Client: The target is a winged helix DNA-binding domain-containing protein from Streptomyces: MLHSLALQGPLARPVLSGLLEPFWEPGARTLDEVAGALIARGRLTADGDTLALTEAGRRTHAEVATLVDAGRARLMRGLTDDDYLRTVTVLDRMTANLTPGR

The starting design is a 70-residue minibinder: SLSRAERELIALNNSIAFFEGLYNAIRRFKSAVEKSGEISEEEKRRIVEVLSRAERQVKRELKAFEEVFL

Here is the predicted structure of the unmutated complex.
Amino acid sequence: MLHSLALQGPLARPVLSGLLEPFWEPGARTLDEVAGALIARGRLTADGDTLALTEAGRRTHAEVATLVDAGRARLMRGLTDDDYLRTVTVLDRMTANLTPGR
Amino acid sequence: SLSRAERELIALNNSIAFFEGLYNAIRRFKSAVEKSGEISEEEKRRIVEVLSRAERQVKRELKAFEEVFL
């Protein structure tokens, strides 16, 4: 519960985005491009300024959410979110220490 | 005033970003080890091997999420 608030908030995203490069390249996929692909596949519809999941979209979202939750639980077995944040921070620090001029 | 679909897409993206953050941190550290003049070639090989395995596993999870989502 508290974990979700820490990761879903704007603070969690700016902290991580400043240290991390997205798996999906920013130039290759934007929110608009992802939404367009989902519309073409029948997962979303656009109604003016809003996007709505179709029935198929709700099923796909549930499947992906299940995969993400299972993967996260597997990764974090015996660990806390603080352990994750510390791991990324330590890796970034060790990276900086090995970078020339340090 | 975000729609339900927009809120759900944002929540899913944030959960995927958890894996992206780890993937990118590992990838950057592996590159720094490979380029370092401060680490022996034997130590580089051992460290890079461990990091490459972890990197590959996290990338597989991310690719699986993308394939189902799109």

Where does it sit?

Consultant: Its two helices lie against a largely helical, hydrophobic surface. The first runs from target H61 and V64 past L75 and Y84 to L91 and L98, while the second meets target V64, L67 and V68. Every structure and binding effect here is computed, and no binder has been made or tested. Each variant is compared with the baseline, the best design so far.

Client: Assess whether R27S damages binding.

Consultant: It doesn't; predicted binding is stable. Neither arginine nor serine at this first-helix position makes a steady target contact. The pose shifts, trading some contacts for others, and the starting design remains the baseline.

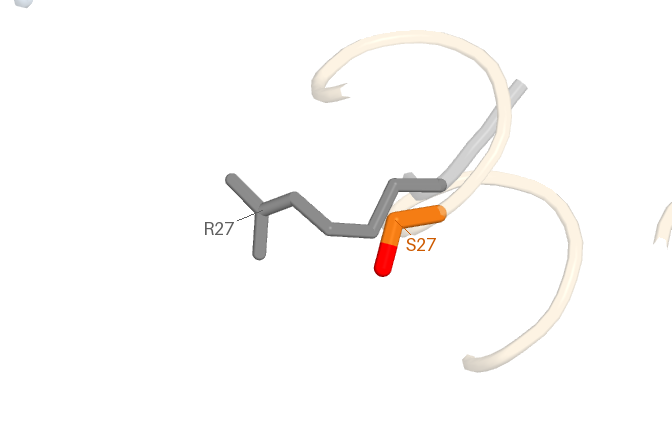
R27S, with the old binder overlaid on the new pose, the old side chain gray and the new one orange; target residues, blue in other close-ups, are too distant to appear. Throughout, dashed lines are the polar contacts of just the one model drawn; only those that persist from model to model count as bonds in the text.

Client: What happens when the binder carries F19A and R28Q?

Consultant: Predicted binding deteriorates sharply, so the baseline stays. Binder F19 lies against target G71, R72 and L75, and binder R28 forms a salt bridge with target D92. The variant has no reliable pose. Losing the ring or the charge could each be costly, but the pair doesn't separate them.

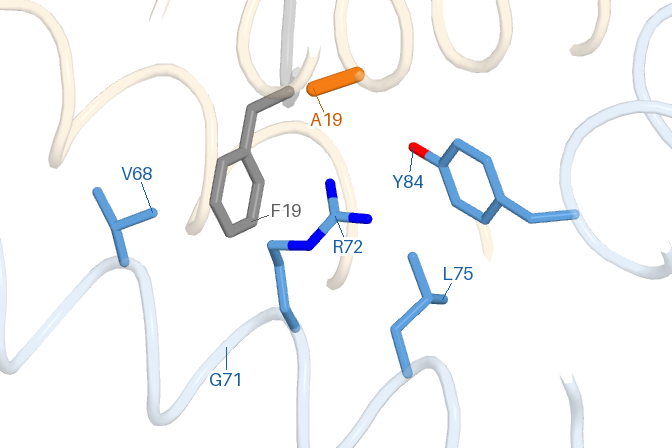
F19A with target V68, G71, R72, L75 and Y84.

Client: Does a variant with E38Q and K63V gain or lose affinity?

Consultant: Neither; computed affinity is about the same. Binder E38, in the connecting loop, only grazes target N97 and L98, and glutamine makes no steady contact. Second-helix position 63 has none with either side chain. Little interface is at stake, and neither mutation is kept.

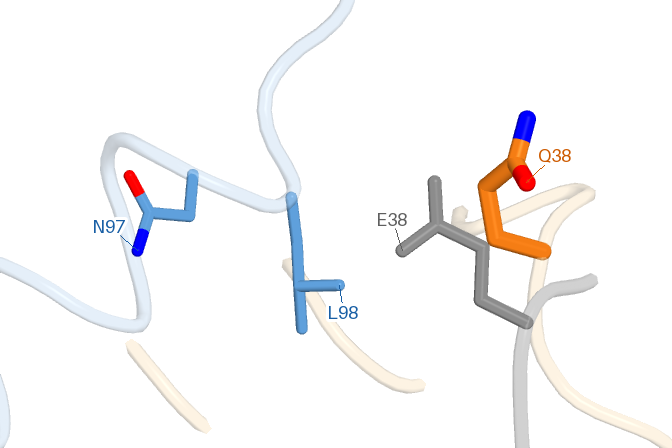
E38Q with target N97 and L98.

Client: Which way does I39L shift affinity?

Consultant: Neither way; it is predicted to stay about level. Binder I39 in the loop rests on target L98, which leucine only brushes. The pose shifts and binder F69 picks up target L20, perhaps compensating. Isoleucine stays.

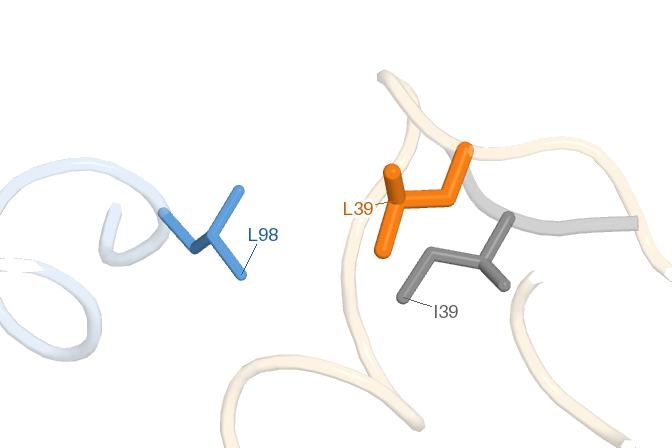
I39L with target L98.

Client: Can you tell me whether F65Q damages the interface?

Consultant: Yes, predicted binding suffers. Binder F65, on the second helix, covers target L67 and V68, and with glutamine no dependable pose emerges. A polar amide is probably a poor replacement for a ring against these aliphatic side chains. The baseline is unchanged.

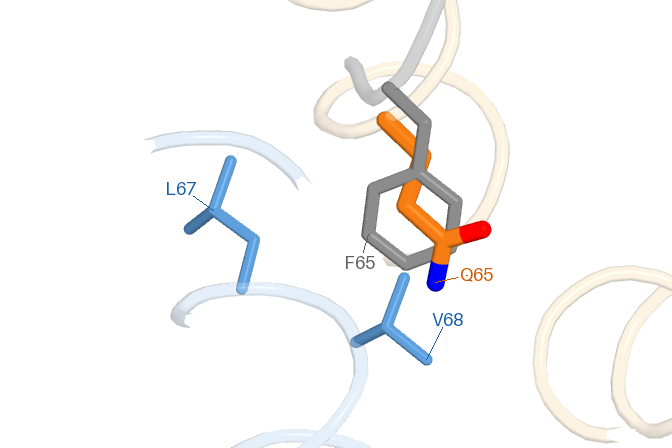
F65Q with target L67 and V68.

Client: Do N14Q and E61P reduce the binder's hold?

Consultant: No, the modelled hold becomes firmer, and this is the new baseline. Binder N14 has no steady contact, while the longer glutamine just reaches target R72. Binder E61 gives up a salt bridge to target R74, and proline lightly touches target V68.

The pose shifts: binder S15 gains a hydrogen bond to target R72, and binder F65 moves from target V68 to V64. Proline may reshape the second helix, but neither mutation can take sole credit. That S15 bond also appears in variants with level outcomes, so it is unlikely to be the whole explanation.

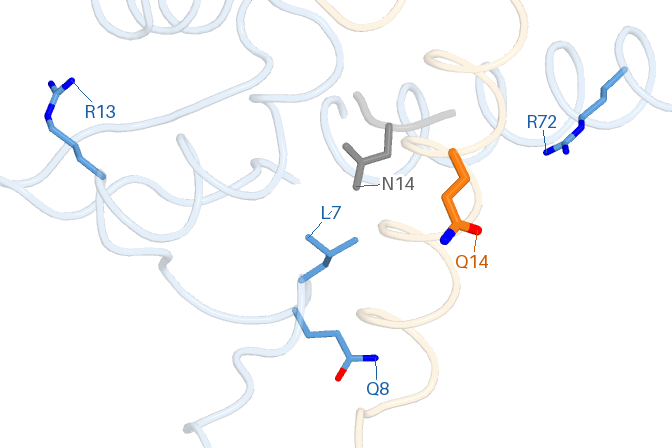
N14Q with target L7, Q8, R13 and R72.

Client: Assess whether F19Y with F29W harms binding.

Consultant: It does; predicted binding suffers badly, and both are rejected. Binder F19 sits on target G71, R72 and L75. Binder F29 nestles among target L91, M94, T95 and L98, with a backbone hydrogen bond to T95. No convincing pose survives. An added hydroxyl or a larger ring may not fit, so staying aromatic at both positions isn't enough.

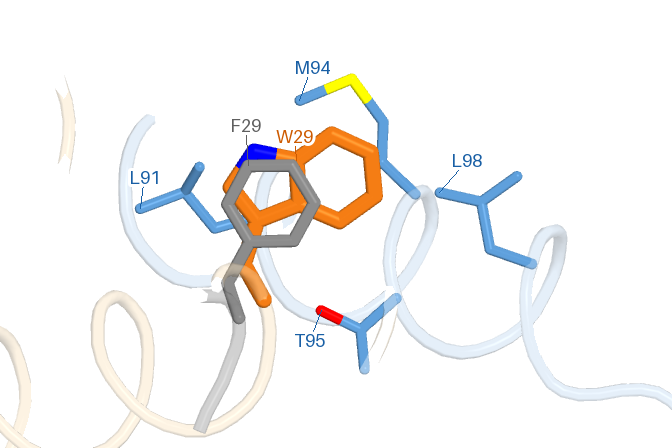
F29W with target L91, M94, T95 and L98.

Client: What happens to binding with L9Y?

Consultant: It is predicted to improve, and Y9 joins the baseline. Leucine, early in the binder's first helix, contacts only target L7, whereas tyrosine spans L7 and H3. Binder N13 gains a hydrogen bond to target H3, binder F65 settles against that histidine, and binder V68 gains a backbone hydrogen bond to target M1.

A few contacts go, including binder F19 with target L75. Still, this is a single mutation, so the gain belongs to tyrosine, whose broad ring plausibly helps organize the target's N-terminus against the binder.

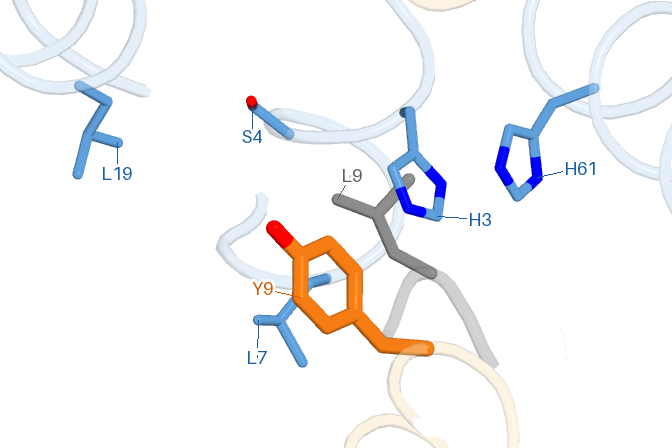
L9Y with target H3, S4, L7, L19 and H61.

Client: Does the N13E and V68A variant gain or lose affinity?

Consultant: It loses predicted affinity and is set aside. Binder N13's hydrogen bond to target H3 dwindles to a faint touch with glutamate. Binder V68, near the second helix's end, makes backbone hydrogen bonds with target M1, L2 and H3 and contacts target L2, H61 and V64. Alanine keeps only V64. Valine's bulk may position the backbone for those bonds, though N13E could contribute to the loss.

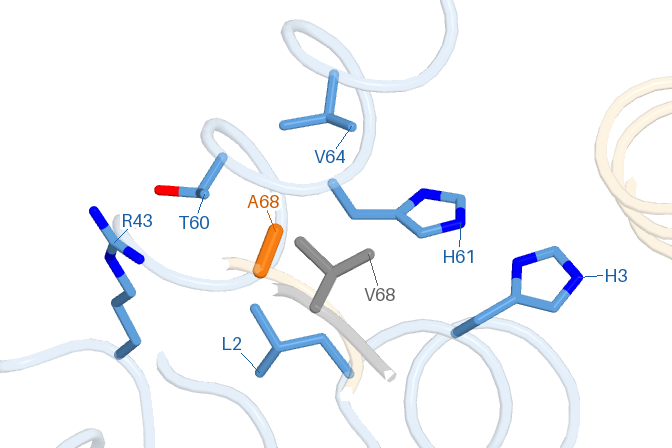
Binder V68A with target L2, H3, R43, T60, H61 and V64.

Client: Predict the direction for F29L with F65Y.

Consultant: Downward; affinity likely drops, so both phenylalanines stay. Leucine at binder position 29 keeps target M94 and T95 but loses L91 and L98, suggesting it is too small to span the patch. Tyrosine at binder position 65 leaves target H3 and barely reaches V64. Backbone bonding to the target's N-terminus also thins, so either mutation could be responsible.

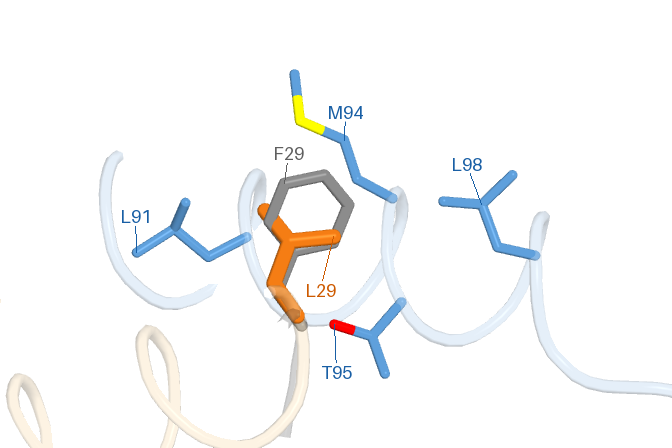
F29L with target L91, M94, T95 and L98.

Client: Would A64G and F69Y damage the interface?

Consultant: Yes, binding is expected to suffer, and the baseline stands. Binder A64 skims target V64 and L67, while glycine skims only V64. Binder Y69 keeps phenylalanine's backbone bond to target M1 and contact with F23, and adds H3. The contacts don't explain the decline, though glycine may loosen the second helix.

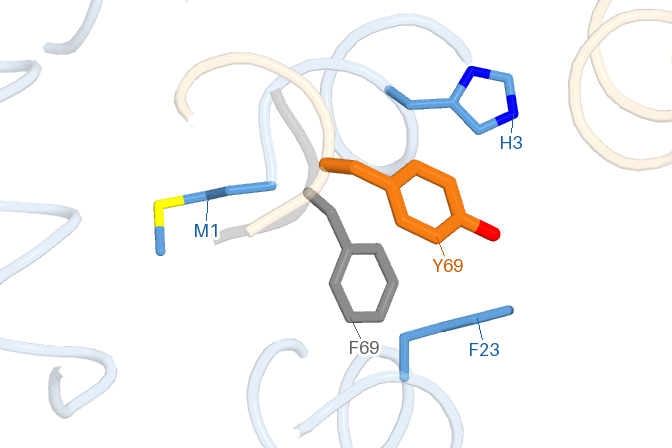
F69Y with target M1, H3 and F23.

Client: Do L12Y and A32Y weaken the hold?

Consultant: Yes, the predicted hold is greatly reduced, and neither is kept. Binder L12 fits among target H3, A65 and V68, and binder A32 lies close against target T95 and L98. With two tyrosines there is no trustworthy pose. Crowding at either or both of these first-helix sites is a reasonable inference.

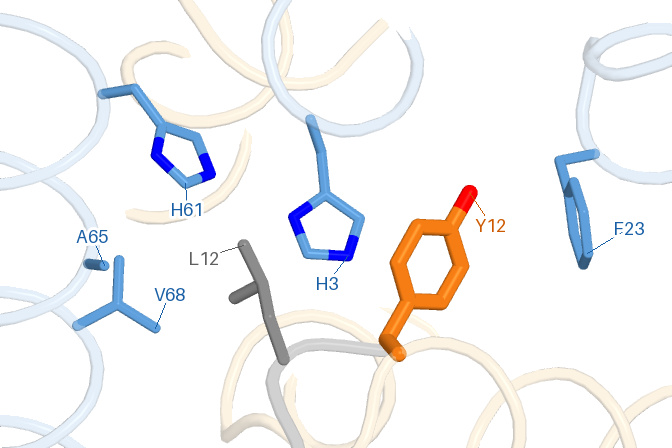
L12Y with target H3, F23, H61, A65 and V68.

Client: Assess whether Y9R and L12K damage binding.

Consultant: They do; computed binding suffers, leaving the baseline as it is. Arginine loses binder Y9's contacts with target H3 and L7. Lysine keeps only target A65 of binder L12's three partners. Binder V68 also loses its backbone bonds to target M1, L2 and H3. Flexible, charged side chains seem to support this corner less well than the ring and leucine together.

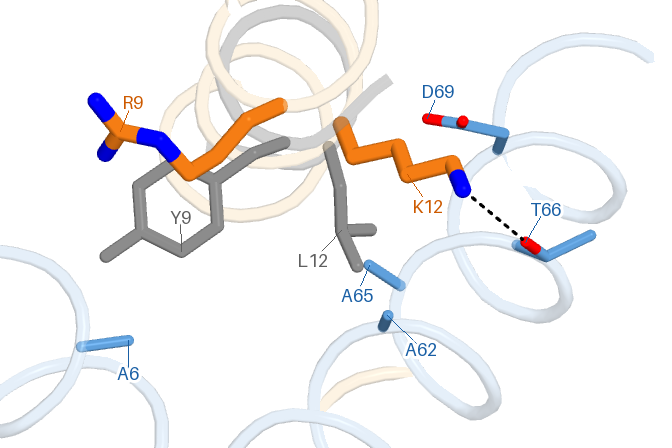
Y9R and L12K with target A6, A62, A65, T66 and D69, the old binder overlaid on the new pose.

Client: What happens when the binder carries I26H and E38T?

Consultant: Predicted binding improves, making this the baseline. Binder I26 in the first helix hardly reaches target L91, while histidine rests against it. Loop position 38 grazes target L98 with either side chain. Binder L22 also gains contact with target Y84, and binder A64 with target L67. The flat histidine ring may seat the helix better, but threonine could matter too.

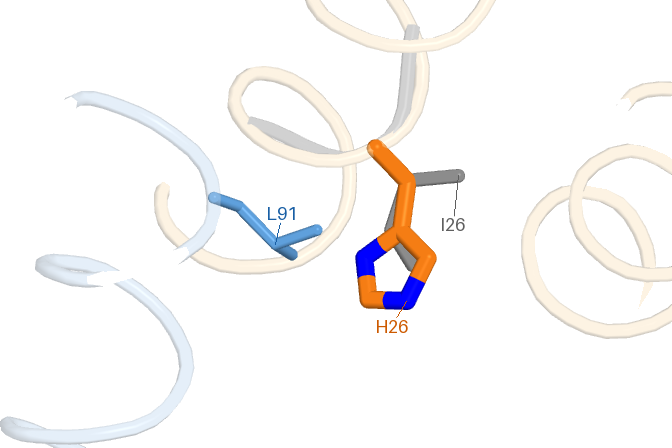
I26H with target L91.

Client: Does L22V with A32L gain or lose affinity?

Consultant: It loses a great deal of predicted affinity, so the baseline holds. Binder L22 leans on target Y84, and binder A32 on target T95 and L98. The variant yields no reliable pose. Valine is shorter and less suited to a helix, while leucine may overfill alanine's space. Both variants that enlarge position 32 fare badly, but each carries another mutation.

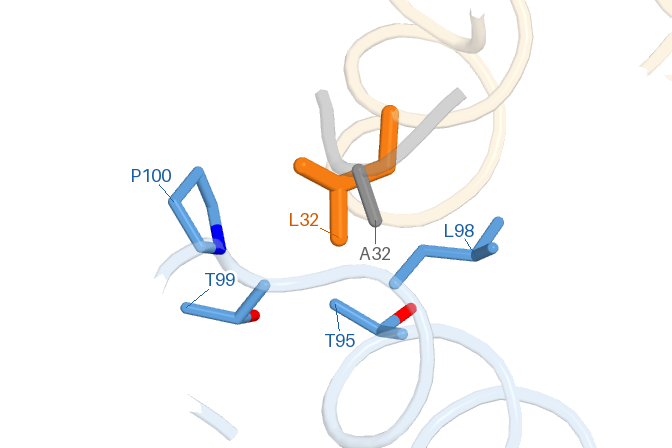
A32L with target T95, L98, T99 and P100.

Client: Which way do E6V and T38E move affinity?

Consultant: Downward, and steeply, in the predictions; neither is adopted. Binder E6, near the first helix's start, lies against target L7, and valine loses that contact, perhaps for lack of reach. Glutamate at binder position 38 grazes target L98 just as threonine does. Binder A64 loses target L67, binder L70 loses target L20, and binder V68 loses its backbone bond to target H3. The local changes hardly explain so large a drop, and restoring E38 could be part of it.

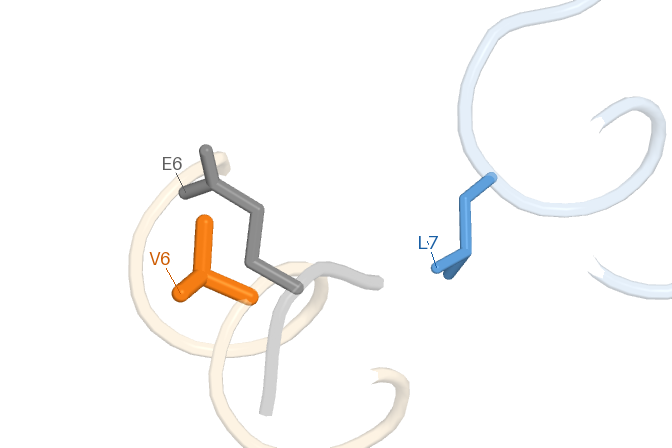
E6V with target L7.

Client: Can you tell me whether F19R and L22I damage the interface?

Consultant: Yes, predicted binding suffers severely, and the baseline is retained. Binder F19 covers target V68, G71 and R72, with binder L22 nearby on target Y84. No dependable pose remains. Arginine would bring a positive charge beside target R72, and isoleucine branches closer to the backbone than leucine, so either could disturb the fit.

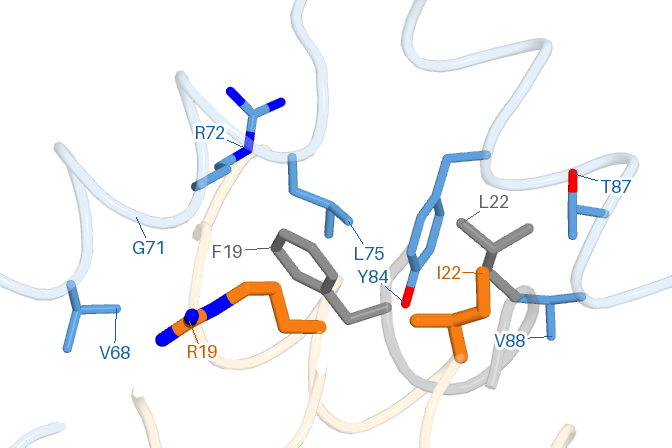
F19R and L22I with target V68, G71, R72, L75, Y84, T87 and V88.

Client: Which design is best overall?

Consultant: The one carrying L9Y, N14Q, I26H, E38T and E61P, which has a confidently modelled interface and is predicted to bind far better than the start: SLSRAEREYIALNQSIAFFEGLYNAHRRFKSAVEKSGTISEEEKRRIVEVLSRAERQVKRPLKAFEEVFL

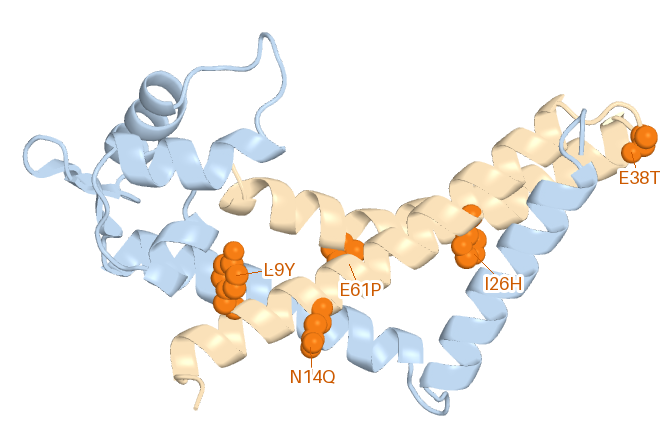
The final complex, with the target pale blue, the binder pale orange and side chains that differ from the start as orange spheres.

Client: What does this target want from a binder?

Consultant: The predictions favor a closely fitted hydrophobic stripe along the first helix. That means binder F18 against target R72, L75, M76 and Y84, F19 over target G71, L22 on target Y84, and F29 across target L91, M94 and L98. They also favor a small residue at binder position 32 and accommodate H26 beside target L91. Polar support comes from binder R28 with target D92 and binder S15 with target R72.

At the target's N-terminus, they favor binder Y9, L12, N13 and F65 around target H3, with E6 against target L7. Binder V68 and F69 add hydrophobic contact and backbone hydrogen bonds.

They argue against a polar amide at binder position 65, charges at 9 and 12, extra bulk at 12 and 32, and resizing 19, 22 or 29, while binder positions 27 and 63 look tolerant. Most of this rests on paired mutations, and F18 is never varied. The clearest single lessons are that the predictions prefer tyrosine to leucine at binder position 9 and phenylalanine to glutamine at 65.